Single substitutions in a minibinder against a Saprospiraceae translational machinery protein

The target is a translational machinery protein from a Saprospiraceae bacterium, possibly a single domain of it.

Target sequence: MYQDKKVAGLWIDHDKAILIETPDQSNTGDFVQIKKIKSNLHGSFGSSQNANTNKISKELHDFFRQVSQQLTGIDVVYVIGPGKAQEEFRNYVKKEGLMKSVVIEIDTADAHISDNQMVAKARSHFSSVNK

Starting binder sequence: SKEEEEKLKKIYQDELIKILNEERAILNELYKMIKKKELDEEKAKELKEKLDKLLKKALEIAEKLGDEDEVEFQKQMIEAMDRLMEKYEELKSQ

Backbone model:
Amino acid sequence: MYQDKKVAGLWIDHDKAILIETPDQSNTGDFVQIKKIKSNLHGSFGSSQNANTNKISKELHDFFRQVSQQLTGIDVVYVIGPGKAQEEFRNYVKKEGLMKSVVIEIDTADAHISDNQMVAKARSHFSSVNK
Amino acid sequence: SKEEEEKLKKIYQDELIKILNEERAILNELYKMIKKKELDEEKAKELKEKLDKLLKKALEIAEKLGDEDEVEFQKQMIEAMDRLMEKYEELKSQ
Repeated sequence: MYQDKKVAGLWIDHDKAILIETPDQSNTGDFVQIKKIKSNLHGSFGSSQNANTNKISKELHDFFRQVSQQLTGIDVVYVIGPGKAQEEFRNYVKKEGLMKSVVIEIDTADAHISDNQMVAKARSHFSSVNK
Repeated sequence: SKEEEEKLKKIYQDELIKILNEERAILNELYKMIKKKELDEEKAKELKEKLDKLLKKALEIAEKLGDEDEVEFQKQMIEAMDRLMEKYEELKSQ
């Protein structure tokens, strides 16, 4: 049960992250705080020639580090995305020793869901794991 | 230079994270006070005054950065504080 935990939802893809929080990060269900973080990635992972360059990896890792810094104080994060970025994010933070005490829970969602739908998924997730 | 701009932006962004954590801590204290119904008028006034100063400073930095998403986020924090103080006053009147 996450009743006394600090919680956040996180939408992440290679273009952006959307942080979904309650005002004090407590699990009140009041997920009214939305913060958007834009990636600087251009020529994205859709190009096979760019997928293996050190520049692309550095930009992606800088983005993931920036996102991890926004999750200071969180005990549980629910990470949603349409592709592989959620697993890439989890692998990066684990490899770098970031967010060591944070439970990272991953789910998949359609690339075109709205911000309101993202909020609803986060709210539902933290309500359904209420024990 | 572009490198200097990114370094200064990083410094401001780091400062915002520190302020945000202080804002969250104050909101958490107010929330606990309300949840436990252990109201302390002098403490609540002190916390609200400190939170007001932090919100003003954070909004100032966000505007200097030209970060419209951060400006909106700080406005959301102001709205959250307002709702929390309304709840506080409701409980006080009971």

All structures are computed, and whether a substitution strengthens, weakens or maintains binding is likewise a prediction, not a measurement.

Variant 1. L20N, in binder helix 1, gives much higher predicted affinity than the starting design. L20 has no steady target contact, whereas N20 hydrogen-bonds to target K35 on a strand and Q70 on a helix. An amide probably suits this polar spot better than a hydrocarbon. Nearby, binder I17 gains packing on target Q66, N21 a hydrogen bond to the Q69 backbone, and R24 one to Q70. Binder N28 loses its hydrogen bond to target D24, and Y31 and F73 stop packing on target T28 and Q33, respectively. This variant becomes the current lead.

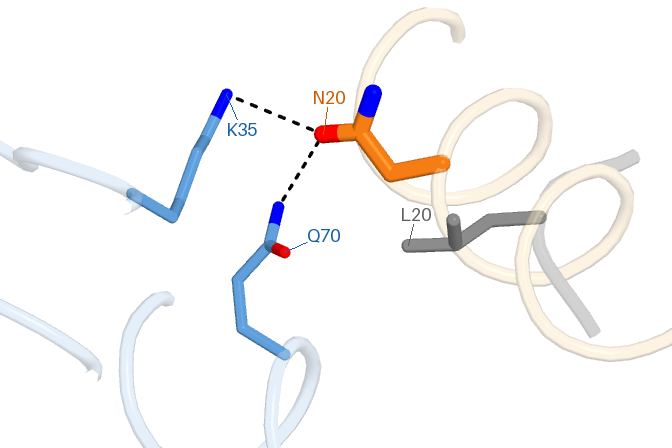
L20N beside target K35 and Q70, with the old side chain in gray, the new one in orange and target residues in blue. Here and below, any dashes link polar atoms that lie close in one sampled model; the text counts only contacts that most of the models share.

Variant 2. With Q76Y, in binder helix 3, predicted binding is much weaker than for the current lead. Q76 packs on target I34 and hydrogen-bonds to its backbone, while Y76 only grazes the strand at V32, Q33 and I34. The rigid ring apparently cannot replace an amide that reaches the main chain. Q76 is retained.

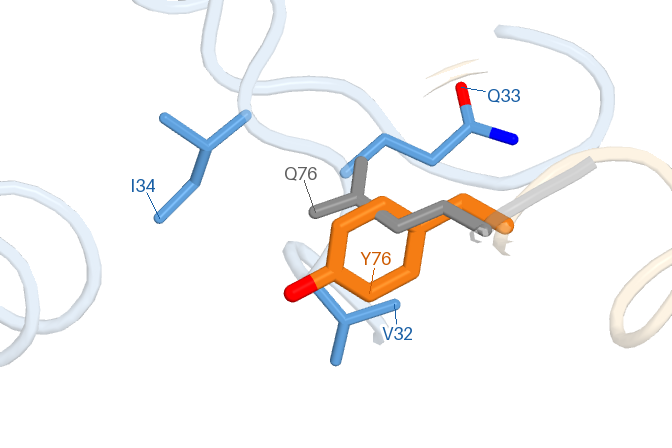
Q76Y with target V32, Q33 and I34.

Variant 3. R24Y, in helix 1, has a strongly negative predicted effect. In the current lead, R24 packs against target E21, forms a salt bridge with it and hydrogen-bonds to Q70. The variant cannot be placed on the target with confidence, so its contacts are unknown. Tyrosine lacks both the charge and the branched hydrogen-bonding tip of arginine, a likely cost between an acid and an amide. The substitution is dropped.

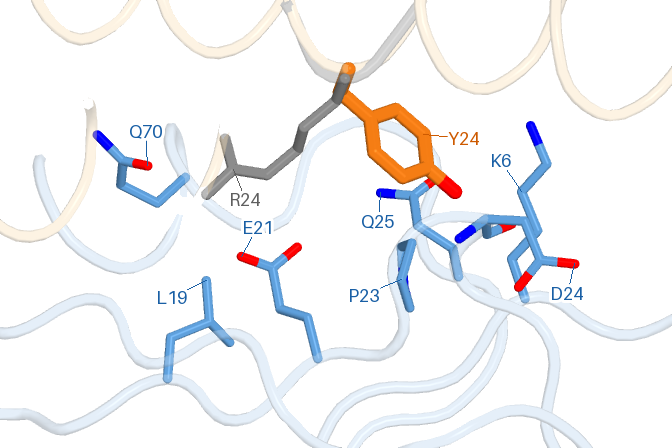
R24Y laid onto the earlier design's pose, with target K6, L19, E21, P23, D24, Q25 and Q70.

Variant 4. Predicted affinity is far lower with F73M, in helix 3. F73 packs on target K35, whose long aliphatic stem can rest against an aromatic face. No reliable pose emerges with M73. Methionine is also hydrophobic, which suggests that the breadth and rigidity of the ring matter here. The current lead keeps F73.

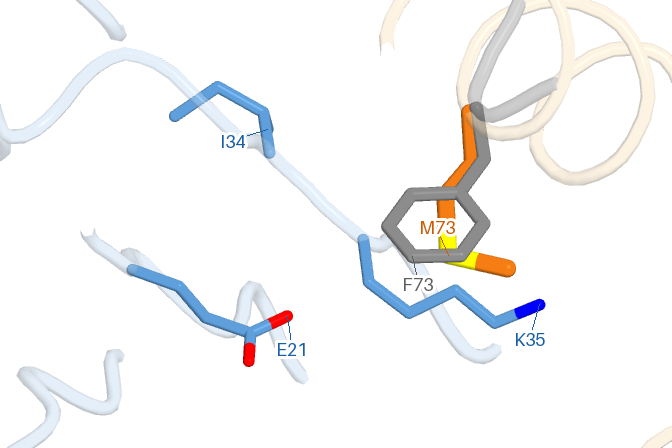
F73M laid onto the earlier design's pose, with target E21, I34 and K35.

Variant 5. I17N, in helix 1, makes predicted binding much weaker. I17 lies against Q66 and Q69 on the target helix, and the model finds no dependable arrangement for the N17 variant. Although these target residues have polar tips, their methylene groups offer a packing surface that isoleucine probably covers better than asparagine. I17 stays.

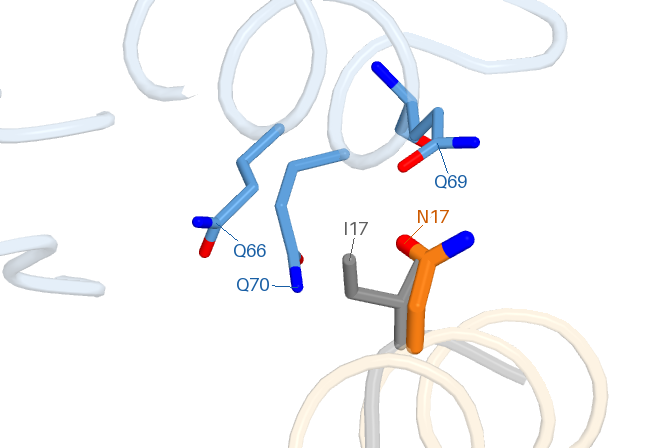
I17N laid onto the earlier design's pose, with target Q66, Q69 and Q70.

Variant 6. For E70K, in helix 3, the predicted effect is large and negative. Binder E70 forms a salt bridge with target K35, and with K70 the pose of the complex is uncertain. The charge reversal removes that pairing and would bring a positive group toward a strand already carrying K35, K36 and K38, so repulsion is a plausible contributor. The current lead is unchanged.

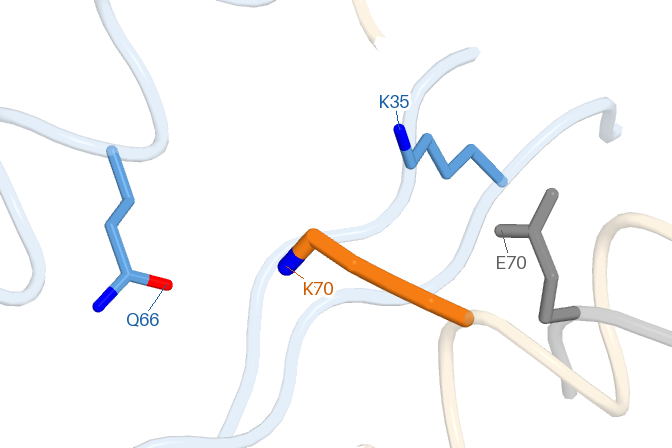
E70K with target K35 and Q66.

Variant 7. F73Q, in helix 3, gives much lower predicted affinity. The packing of F73 on target K35 cannot be compared with new contacts, because this variant also lacks a trustworthy pose. Glutamine could in principle accept a hydrogen bond from lysine, yet it fares poorly, as methionine does. The shared loss of the aromatic ring is the simplest explanation, and F73 is kept.

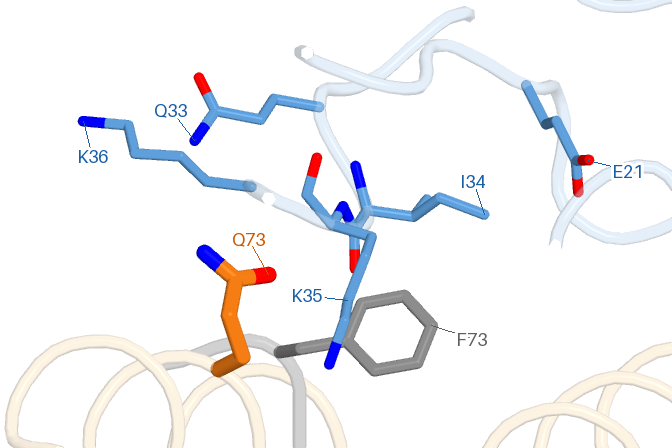
F73Q with target E21, Q33, I34, K35 and K36.

Variant 8. Predicted binding is far weaker with M77S, in helix 3. M77 only brushes target Q33, yet the S77 variant has no well-defined placement. So marginal a contact does not explain the result. Methionine may support neighboring side chains or the binder's own helix packing, which a small polar residue would do poorly. Serine is not carried forward.

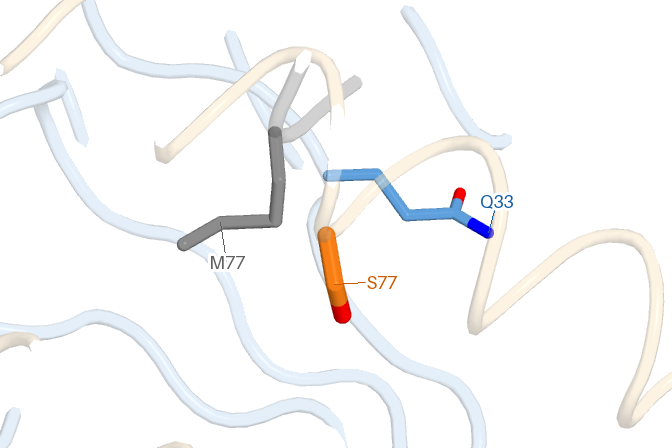
M77S with target Q33.

Variant 9. N28Q, in helix 1, has a positive predicted effect. Both N28 and Q28 pack on target D24 and hydrogen-bond to Q25, in a loop, so the contacts alone do not account for the gain. The extra methylene may let the amide reach the loop more comfortably, and glutamine generally favors a helix more than asparagine does. The variant, carrying L20N and N28Q, becomes the current lead.

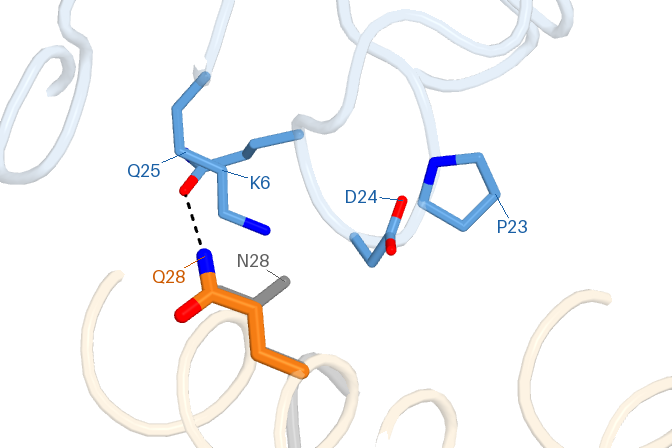
N28Q with target K6, P23, D24 and Q25.

Variant 10. When I17N is made again, now alongside Q28, predicted affinity is lower than for the current lead. This time a pose is obtained: the packing of I17 on target Q66 and Q69 gives way to hydrogen bonds from N17 to Q69 and Q70. These bonds seem not to repay the lost nonpolar contact, perhaps because water can satisfy the same groups. The direction agrees with variant 5, although the penalty is smaller, and I17 remains.

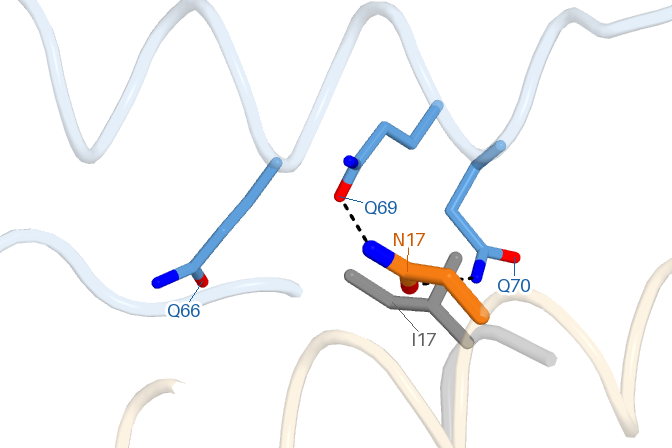
I17N with target Q66, Q69 and Q70.

Variant 11. With Q76L, in helix 3, predicted binding is weaker. Q76 packs on target I34 and hydrogen-bonds to its backbone, whereas L76 packs on Q33 and I34 but cannot form that bond. Leucine costs less than tyrosine did on the earlier lead, possibly because it preserves the packing. Both replacements lose the backbone hydrogen bond, which points to it as a reason for preferring glutamine. Q76 is again retained.

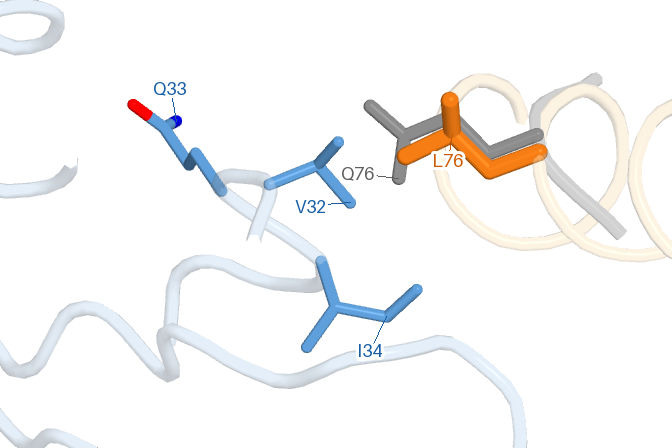
Q76L with target V32, Q33 and I34.

Variant 12. The predicted effect of N20T, in helix 1, is strongly negative. N20 hydrogen-bonds to target K35 and Q70 and packs on Q70, while T20 hardly reaches either. Binder Q76 also loses its packing on target I34. New packing of binder Q28 on target K6 and a salt bridge from binder K35 to target D4 do not compensate. With the original leucine in view, this suggests that the position needs both polarity and the reach of an amide. N20 stays.

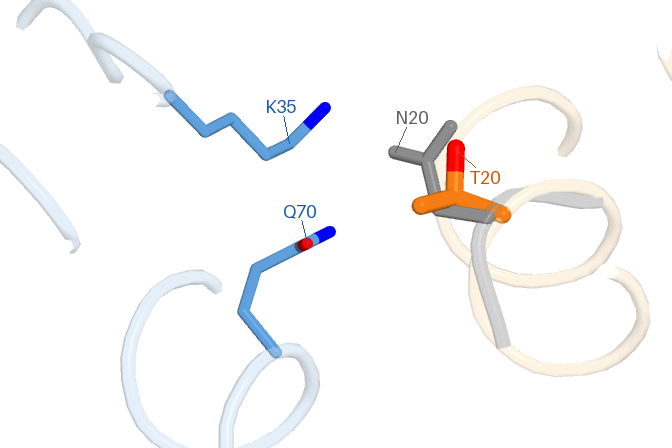
N20T with target K35 and Q70.

Variant 13. Predicted affinity is higher with E23Q, in helix 1. Neither E23 nor Q23 has a steady target contact, so direct interactions do not explain the improvement. Removing a negative charge might ease longer-range repulsion from target acids such as E21, or alter the surroundings of binder R24, but both ideas are conjecture. E23Q joins L20N and N28Q in the current lead.

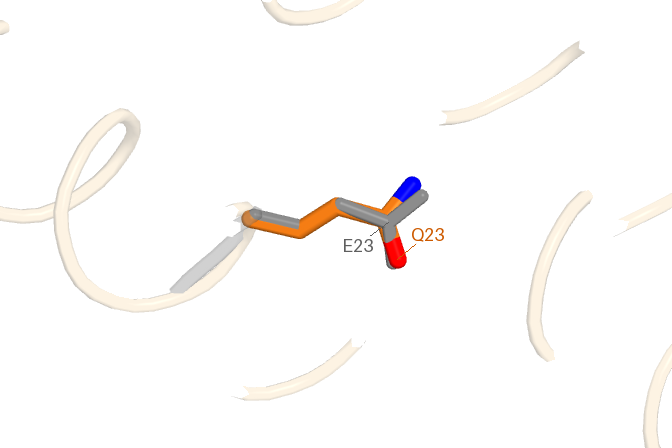
E23Q, with no target residue close enough to be drawn.

Variant 14. R24K, in helix 1, leaves predicted binding much weaker. Like R24, K24 forms a salt bridge with target E21 and packs on Q25, but the hydrogen bond to Q70 disappears. Binder L27 gains packing on target P23, while I17 loses packing on Q66, Y31 loses packing on P23, and D69 loses its salt bridge with K38. Positive charge alone thus appears insufficient. Arginine probably steadies the interface by linking the target's strand and helix, which would also fit the tyrosine result. R24 is kept.

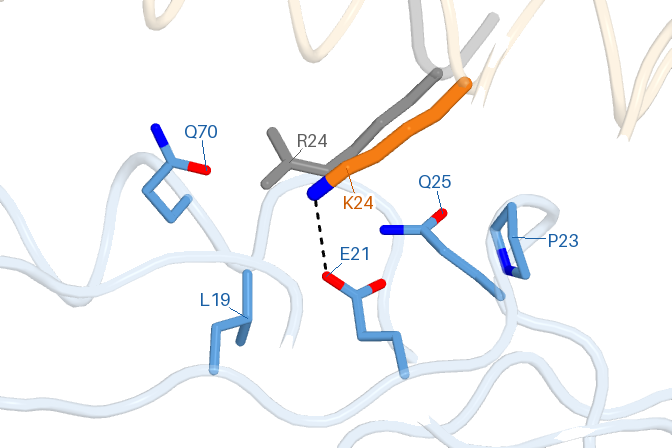
R24K with target L19, E21, P23, Q25 and Q70.

Variant 15. M77H, in helix 3, gives far lower predicted affinity. Where M77 lightly touches target Q33, H77 packs on I34, and the binder shifts on the target. Binder N20 gains packing on target K35, N21 a hydrogen bond to K35, and R24 packing on I34. However, binder K10 loses its salt bridge with target D62, and I17 comes away from Q66 and Q69. The new strand contacts seem to cost the binder part of its hold on the target helix. As with serine, methionine may matter indirectly, by supporting the original arrangement. M77 remains.

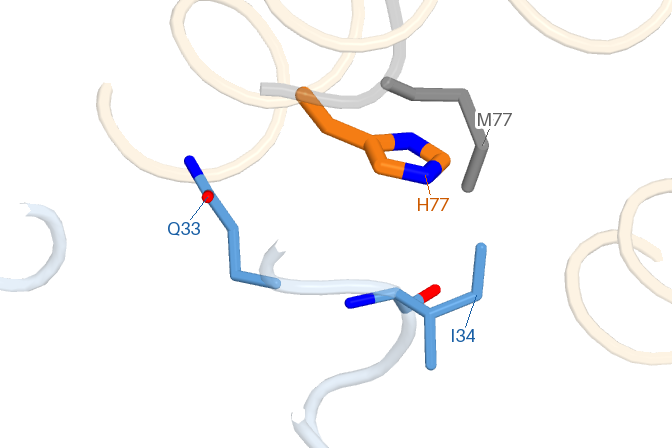
M77H with target Q33 and I34, the old binder laid onto the new pose.

Variant 16. For L27F, in helix 1, the predicted effect is negative and large. L27 makes only glancing contact with target P23, D24 and Q33, whereas F27 packs on P23 and D24. Binder R24 gains packing on target E21, but F73 loses its packing on I34. The contacts do not clearly explain so large a penalty, though the bulkier ring may hinder helix 3 from seating on the strand. The substitution is not adopted.

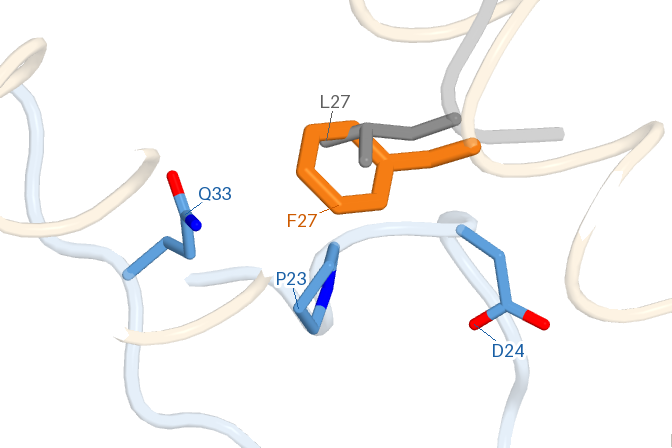
L27F with target P23, D24 and Q33.

The best design overall is variant 13, which combines L20N, E23Q and N28Q. Its predicted affinity is much higher than that of the starting design, and its interface is modelled with confidence.

Final binder sequence: SKEEEEKLKKIYQDELIKINNEQRAILQELYKMIKKKELDEEKAKELKEKLDKLLKKALEIAEKLGDEDEVEFQKQMIEAMDRLMEKYEELKSQ

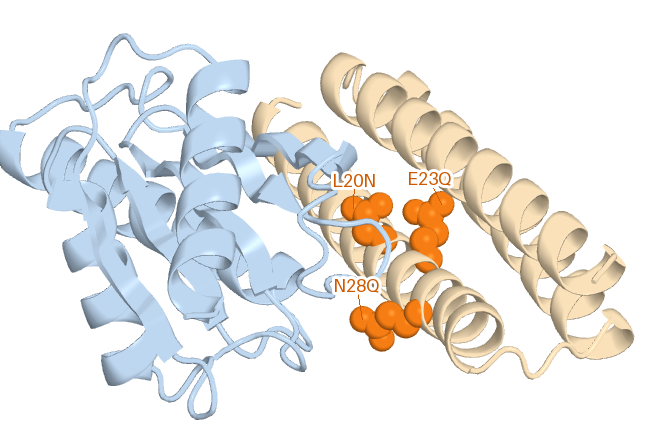
The whole final complex, with the target in pale blue, the binder in pale orange and the side chains that differ from the start as orange spheres.

The predictions favor a binder whose helix 1 links the target's helix, strands and loop through well-matched polar groups. Position 20 prefers asparagine, bonding to target K35 and Q70, and position 24 prefers arginine, spanning target E21 and Q70. Isoleucine at 17 supplies packing on target Q66 and Q69. Glutamine is favored at 28, beside target D24 and Q25, and at 23, away from direct contact.

On helix 3, the predictions favor an acid at 70 for target K35, an aromatic ring at 73 against I34 and K35, and glutamine at 76 for the I34 backbone. Other modelled contacts, not tested by substitution, join binder K10 to target D62 (despite the nearby like charge of K58), N21 to the Q69 backbone, Y31 to P23 and D24, D69 to K36 and K38, A80 to P23, and R83 to D30.

The predictions disfavor reversing the charge at binder position 70, removing the ring at 73, trading packing for hydrogen bonds at 17, and using replacements that lose the hydrogen bonds at 20, 24 or 76. They also favor keeping L27 and M77: both touch the target only lightly, yet every replacement tried makes predicted binding much weaker, even when it adds local contact.